# Editing a nanobody against the acidic loops of SasA

The surface this nanobody covers is a patch of loops, rich in aspartate and dotted with serine and tryptophan. It belongs to SasA, a predicted cell-wall-anchored protein with an LPXTG motif from Campylobacterales, and the sequence may be just one domain. Every structure and binding outcome here is computed; nothing is measured.

Target sequence: MFENCQNFDQPLDEWDVSSVESMYGMFQHCEYFDQPLDDWDVSSVKDMFCMFDGCKRFNQPLNDWDTSSVENMGCMFRDCSSFNQPLDNWDTSNVAKMGQMFSGCSRFNQNIDRWRISKVREAHSMFSGCDSLARRSRWYPD

Starting nanobody: DVQLQASGGGSVQAGGSLRLSCVASQNVSDFFRLGWYRQVPGSQRERVALILKNITLYAGSVEGRFTISRDNAKNSIYLQMNNLKPEDSAVYYCRARGRRAYWGQGTQVTVSS

A model of the two together, with the target as the first chain:
């Protein structure tokens, strides 16, 4: 979770993460974190649980990520109170867990109706505290 | 050390077609992200189309009209642009991202109404 500051001699978006399978809690509680990551090769990642949980300032584009291998997005943006980026390009066809994914994202207002949810088994409290969200996704139960 | 050379731009009437080509100095299979971007003066560069490892993505404004493809044997990336509109006028850039990102030189596309 905490990273060595000497390992930041170059921008994070230039890091080679192509072999990473788990980003579980990678930036969890990094309140000030807001660095570009959109160029990362996340195609091998299966687990993004709590990846940005508590990143209150985070608002970087992520819509070009290849999320096709991801199985767990639970709490991924929990309490990302500044986050409002499009995610409609994400391939969610393998995702089983989305519980609390946007809980506390008070500025989030993006259309994700196109997400495939056929494998989703957990989506509890996904939009709790999304005060700016004009409409919850069509596939989300009331 | 990777060179990308873009070509195929030009002037065309609305409704016309162009095909952009981008030749890389090394195997395009070495890159996990290949794409075309465009820029109108005074605006930020916009993603038009991407080939990723498992998916291909398009900007909503070009979906159904543009097709990105690659030819690994020729180390080339293509953008077939059909049913062109004046708002497609821009400088188009190819990009390849592996360990590092490399950009081609721009090629101008101008669509008259």
């Amino acid at each position: 979770m905490f990273e060595n500051c000497q390992n930041f001699d170059q921008p994070l978006d230039e890091w080679d993460v192509s072999s990473v399978e788990s980003m579980y809690g990678m930036f969890q509680h990094c309140e000030y974190f807001d660095q570009p990551l959109d160029d990362w090769d996340v195609s091998s990642v299966k687990d993004m649980f709590c990846m940005f949980d508590g990143c209150k300032r985070f608002n970087q584009p992520l819509n070009d990520w290849d999320t096709s291998s991801v199985e767990n997005m639970g709490c991924m943006f929990r309490d990302c109170s500044s986050f409002n980026q499009p995610l409609d390009n994400w391939d969610t066809s393998n995702v089983a867990k989305m519980g609390q994914m946007f809980s506390g994202c008070s500025r989030f207002n993006q259309n994700i109706d196109r997400w495939r949810i056929s494998k989703v088994r957990e989506a509890h409290s996904m939009f709790s505290g999304c005060d700016s969200l004009a409409r919850r996704s069509r596939w989300y139960p009331d | 050390d990777v060179q990308l050379q873009a070509s195929g731009g030009g002037s065309v009437q609305a409704g016309g077609s162009l095909r952009l080509s981008c030749v890389a100095s090394q195997n395009v299979s070495d890159f996990f992200r290949l794409g075309w971007y465009r820029q109108v003066p005074g605006s930020q560069r916009e993603r038009v189309a991407l080939i990723l490892k498992n998916i291909t993505l398009y900007a909503g404004s070009v979906e159904g009209r543009f097709t990105i493809s690659r030819d690994n044997a020729k180390n080339s990336i293509y953008l077939q642009m059909n049913n062109l509109k004046p708002e497609d006028s821009a400088v188009y850039y190819c990009r390849a991202r592996g360990r590092r990102a490399y950009w081609g030189q721009g090629t101008q596309v101008t669509v008259s109404s």

Numbering runs sequentially along each chain, without an antibody scheme. Edited positions always belong to the binder. Each step is compared with the baseline, the best design so far, which begins as the starting nanobody.

## Step 1: R33L+L50H+N54K

In CDR1, R33 forms a salt bridge with target D39 and hydrogen-bonds to the backbone of D38 and D64. In CDR2, L50 rests against target D64, and N54 hydrogen-bonds to target D66 and S68. The predicted consequence of changing all three is a large loss of binding.

The variant has no reliable placement on the target, so the baseline stays. Leucine cannot replace arginine's charge or hydrogen bonds, but the blame cannot be divided among these edits.

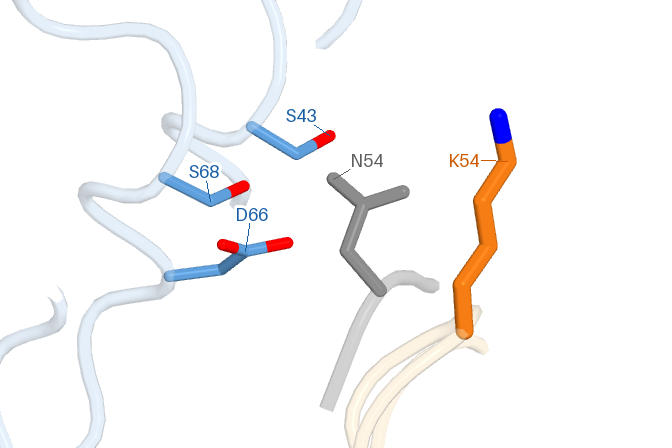
N54K near target S43, D66 and S68, with the old side chain gray, the new one orange and target residues blue. Dashes in these pictures mark polar contacts in a single prediction; the description keeps to bonds found in a majority of the models.

## Step 2: N54R+I55M+R97K

N54 hydrogen-bonds to target D66 and S68, and its neighbor I55 lies against D66. In CDR3, R97 pairs with target D39 and reaches the backbone of D13. The triple edit classifies as affinity-enhancing in the prediction and becomes the baseline.

R54 forms a salt bridge with D66 and hydrogen-bonds to target S68, S69 and the S43 backbone. M55 still lies against D66, K97 keeps only packing with D39, and binder K53 loses its packing with target D41 and S43. Arginine's broad, charged tip suits an aspartate surrounded by serines, which may explain the gain, though no edit is isolated.

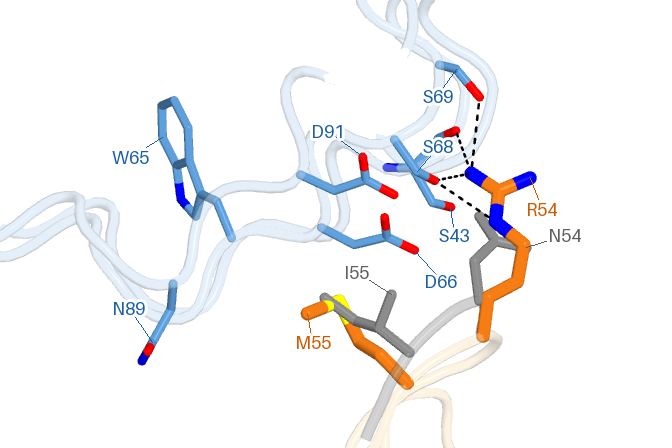
N54R and I55M among target S43, W65, D66, S68, S69 and N89.

## Step 3: R54L+L57T

R54 ties target D66 to the nearby serines, while L57 in CDR2 touches target D64 and N89. This pair is expected to weaken binding sharply.

No dependable complex emerges, and the edits are dropped. Leucine offers nothing to the oxygens around position 54, a likely cost, although the smaller threonine at 57 may also contribute.

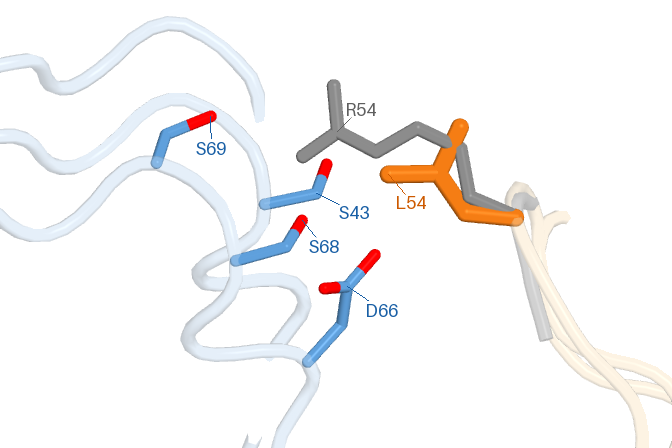
R54L near target S43, D66, S68 and S69, with the variant laid onto the baseline's pose.

## Step 4: L57I+K97R

L57 contacts target D64 and N89, and K97 leans on target D39. Set against the baseline, the variant is about equal in predicted binding and is not adopted.

I57 keeps D64 but loses N89. R97 recovers its salt bridge with D39 and its hydrogen bond to the D13 backbone, and binder R99 gains a salt bridge with target D16. The changes may offset each other, or these extra polar contacts may be worth little.

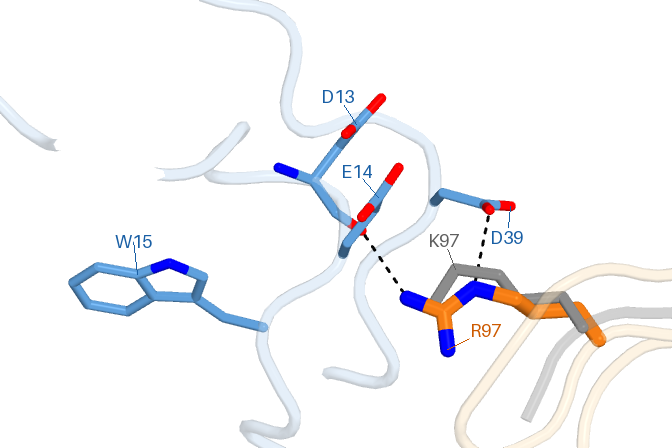
K97R beside target D13, E14, W15 and D39.

## Step 5: R54Y+L57H

R54 holds target D66 and the serines, and L57 covers target D64 and N89. With rings at both positions, modelled binding drops steeply.

The model cannot settle on a pose, and the baseline stands. Tyrosine can donate a hydrogen bond, but its rigid, neutral ring probably cannot reproduce arginine's network. The share due to H57 is unknown.

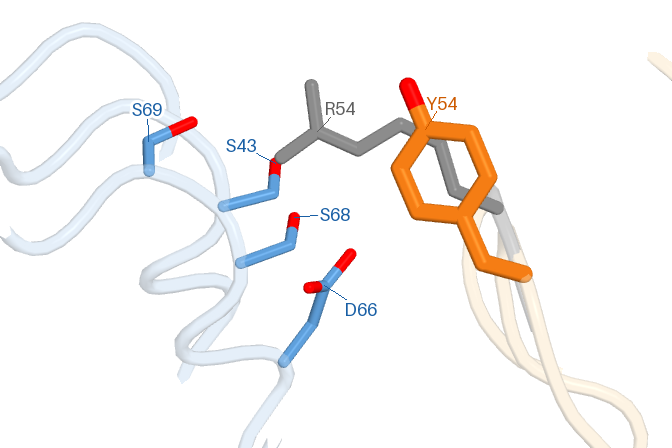
R54Y near target S43, D66, S68 and S69.

## Step 6: R99K

R99 in CDR3 only grazes target E14. The computed effect of lysine here is essentially no difference, and the edit is not kept.

K99 brushes target E14 and D16. Exchanging one positive side chain for another at the edge of the interface apparently changes little.

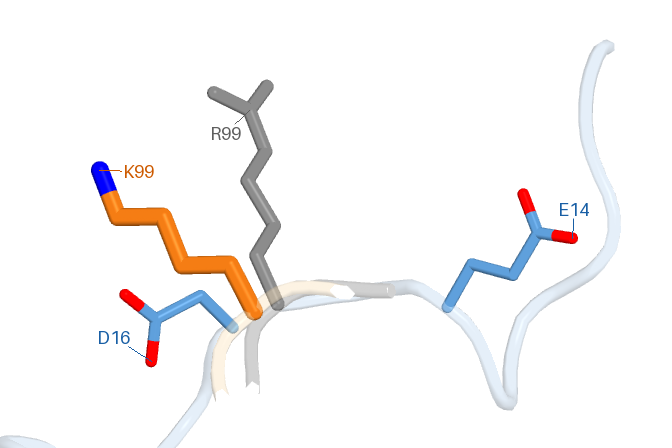
R99K beside target E14 and D16.

## Step 7: L50I

L50 sits against target D64. Moving its branch point closer to the backbone is classed as a gain in predicted affinity, and I50 enters the baseline.

I50 touches the same aspartate, while binder R99 gains a salt bridge with target D16. That bridge also appears in step 4 without a net benefit, so the contacts do not clearly explain the result. Isoleucine may simply fit better.

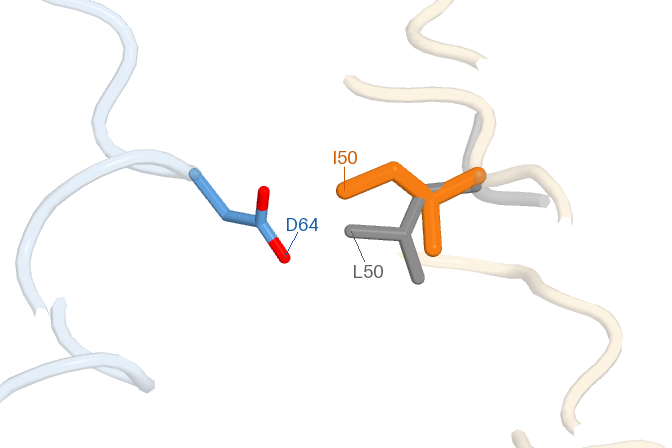
L50I next to target D64.

## Step 8: I50H

I50 provides nonpolar contact with target D64. Histidine in its place is expected to weaken binding, so I50 stays.

H50 does form a hydrogen bond with D64. A plausible reading is that this bond does not repay the cost of taking a polar ring out of water and fitting it where a compact aliphatic group sits well.

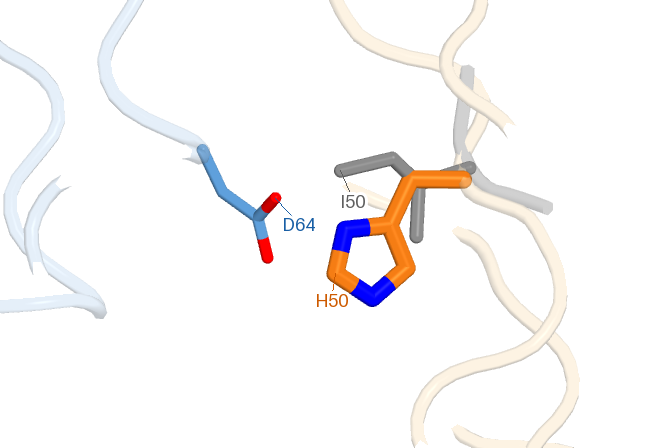
I50H next to target D64.

## Step 9: L52G+R99K

L52 in CDR2 now only skims target D64 and D66, while R99 lies against target D16 and forms a salt bridge with it. Compared with the baseline, the variant is superior in modelled binding, and both edits carry forward.

G52 has no persistent target contact, and K99 merely brushes E14 and D16, so new contacts do not explain the gain. Glycine might let CDR2 settle more comfortably. The neutral R99K result in step 6 points toward L52G, but it comes from a different baseline and does not settle the credit.

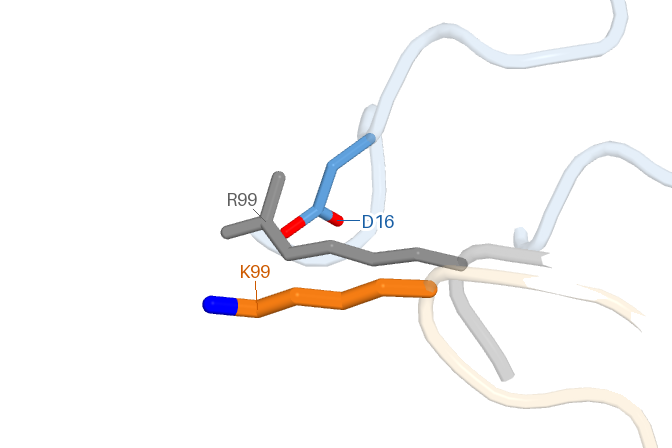
R99K beside target D16.

## Step 10: K53R+M55R+K97R

K53 in CDR2 pairs with target D41 and hydrogen-bonds to S43. M55 lies on target W65 and D66, and K97 on D39. With arginine at all three positions, predicted binding falls a long way, and the variant is set aside.

R53 keeps D41 but loses S43, and binder R54 loses its bond to the S43 backbone. R55 trades packing for hydrogen bonds to the backbone of target D64, W65 and N89. R97 adds a salt bridge with D39 and bonds to the D13 and D39 backbone. Three consecutive arginines may crowd CDR2, though the cause is not isolated. Even on an acidic surface, more arginine need not help.

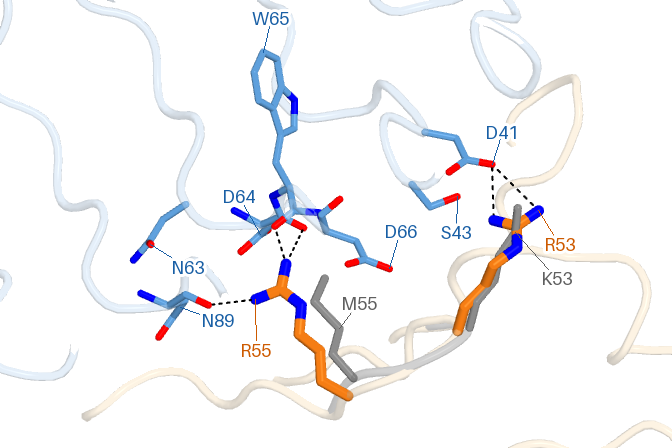
M55R and K53R among target D41, S43, N63, D64, W65, D66 and N89.

## Step 11: R33K+K99H

R33 pairs with target D39 and bonds to the backbone of D38 and D64, while K99 lightly touches target E14 and D16. The prediction puts this pair in the affinity-reducing class, leaving the baseline unchanged.

K33 keeps the salt bridge but loses the backbone bonds, H99 only grazes E14, and binder L57 loses contact with D64. Lysine probably cannot span the two target loops as arginine's forked tip does, although H99 may share the cost.

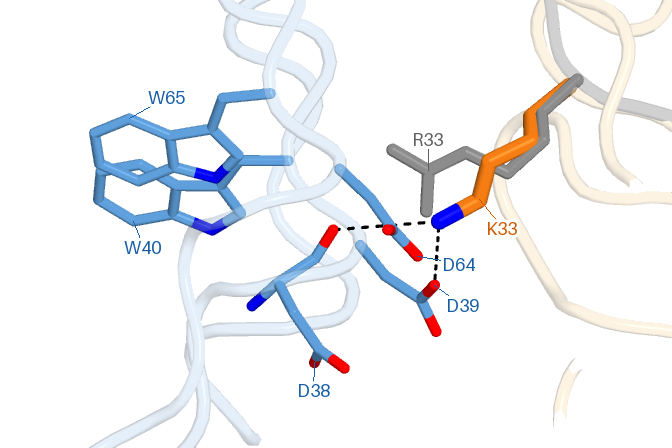
R33K among target D38, D39, W40, D64 and W65.

## Step 12: R33M+K53R+R95Y

R33 and the CDR3 residue R95 both form salt bridges with target D39, while K53 engages target D41 and S43. The expectation for this combination is much weaker binding.

No trustworthy pose is found, and the edits are discarded. D39 loses its charged partners together, a likely explanation, though the individual effects remain unresolved.

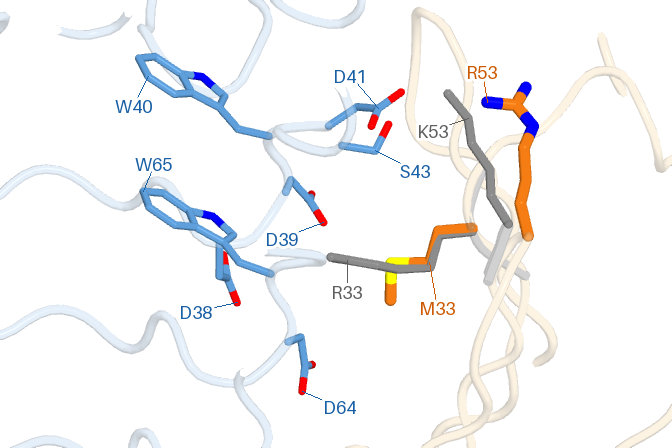
R33M and K53R near target D38, D39, W40, D41, S43, D64 and W65, with the variant laid onto the baseline's pose.

## Step 13: R54M

R54 pairs with target D66 and hydrogen-bonds to S68 and the S43 backbone. Against the baseline, the methionine variant is far inferior in computed binding, so R54 stays.

The binder no longer docks convincingly, and this time a single edit is responsible. Methionine is long and flexible but has neither charge nor a hydrogen-bond donor. Since the starting asparagine also supports a pose, well-placed donors seem to be the basic need, with charge a possible bonus.

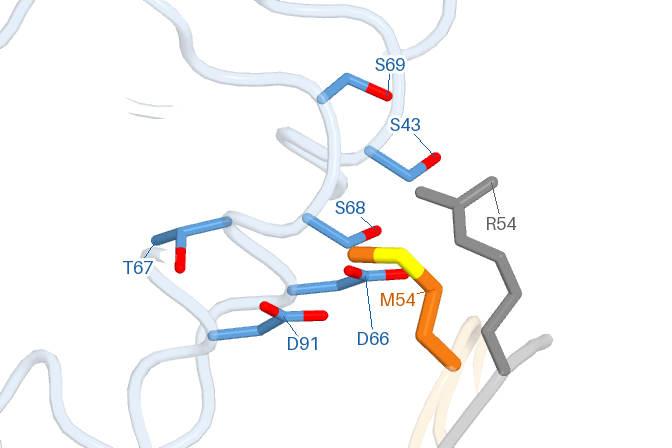
R54M near target S43, D66, T67, S68, S69 and D91, with the variant laid onto the baseline's pose.

## Step 14: R33A

R33 links target D39 with the backbone of D38 and D64. When it is trimmed to alanine, binding drops heavily in the model, and the edit is rejected.

The complex has no well-defined arrangement. This isolates R33 as a likely anchor and fits the earlier variants: those with leucine or methionine here lose the pose, while the one with lysine keeps it at a cost.

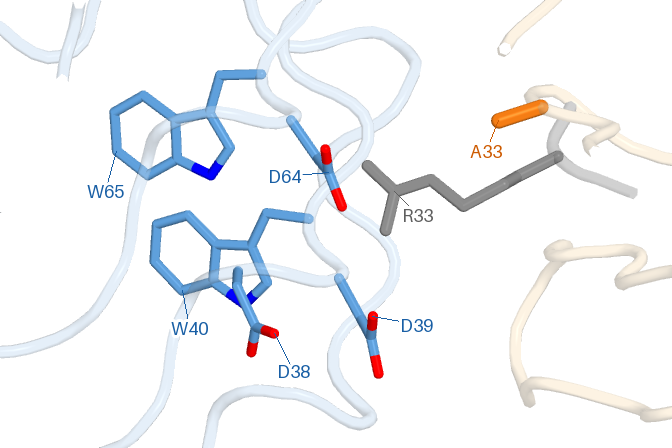
R33A among target D38, D39, W40, D64 and W65.

## Step 15: I50Y

I50 nestles against target D64. The predicted consequence of tyrosine here is a large loss, and I50 is retained.

No credible binding pose remains. Isoleucine ranks above leucine and histidine, and the larger tyrosine fares worst, which suggests limited room at this position.

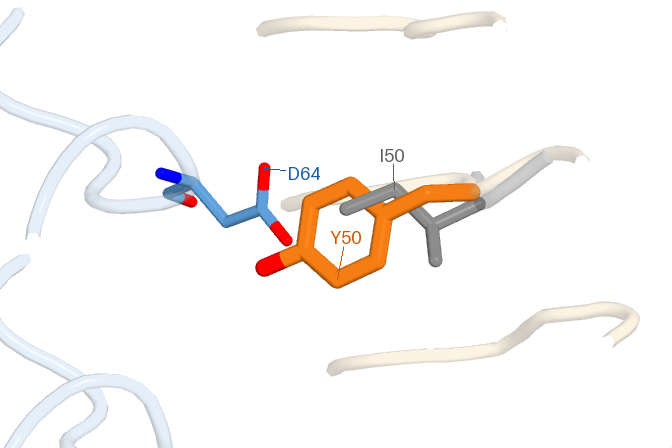
I50Y next to target D64, with the variant laid onto the baseline's pose.

## The resulting design

The best design comes from step 9 and carries L50I+L52G+N54R+I55M+R97K+R99K. Its predicted binding is far better than the start's, and confidence in the modelled interface is moderate.

Final sequence: DVQLQASGGGSVQAGGSLRLSCVASQNVSDFFRLGWYRQVPGSQRERVAIIGKRMTLYAGSVEGRFTISRDNAKNSIYLQMNNLKPEDSAVYYCRAKGKRAYWGQGTQVTVSS

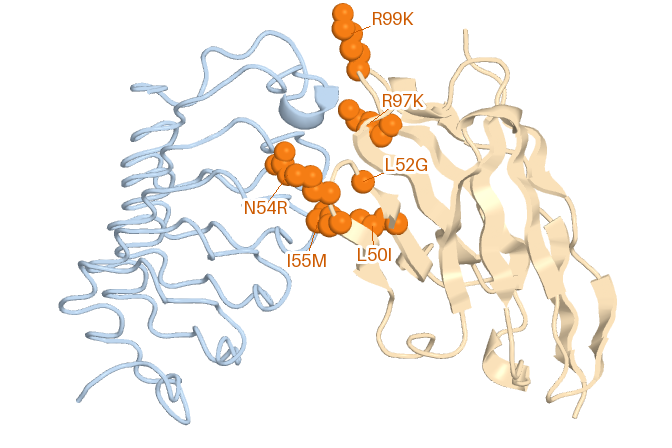
The whole final complex, with the target pale blue, the binder pale orange and side chains that differ from the start as orange spheres.

## What this target wants

The predictions favor positive hydrogen-bond donors placed precisely among the target's aspartates. Binder R33, reaching D39 and the D38 and D64 backbone, and R54, reaching D66, S68 and the S43 backbone, have the clearest support. Binder K53 pairs with target D41, R95 with D39 and framework R47 with D64, though none is tested alone.

Around these charges, the predictions favor well-fitting nonpolar side chains, particularly isoleucine at binder position 50 against target D64. The best design also places M55 on target W65 and D66, L57 on D64 and N89, and the untested F32 on W40 and D41. Glycine is accepted at 52, and lysine suffices at 97 and 99.

The predictions argue against nonpolar replacements at 33 or 54, rings at 50, and the combined arginine edits at 53, 55 and 97. An added hydrogen bond or salt bridge is not enough by itself to improve modelled binding.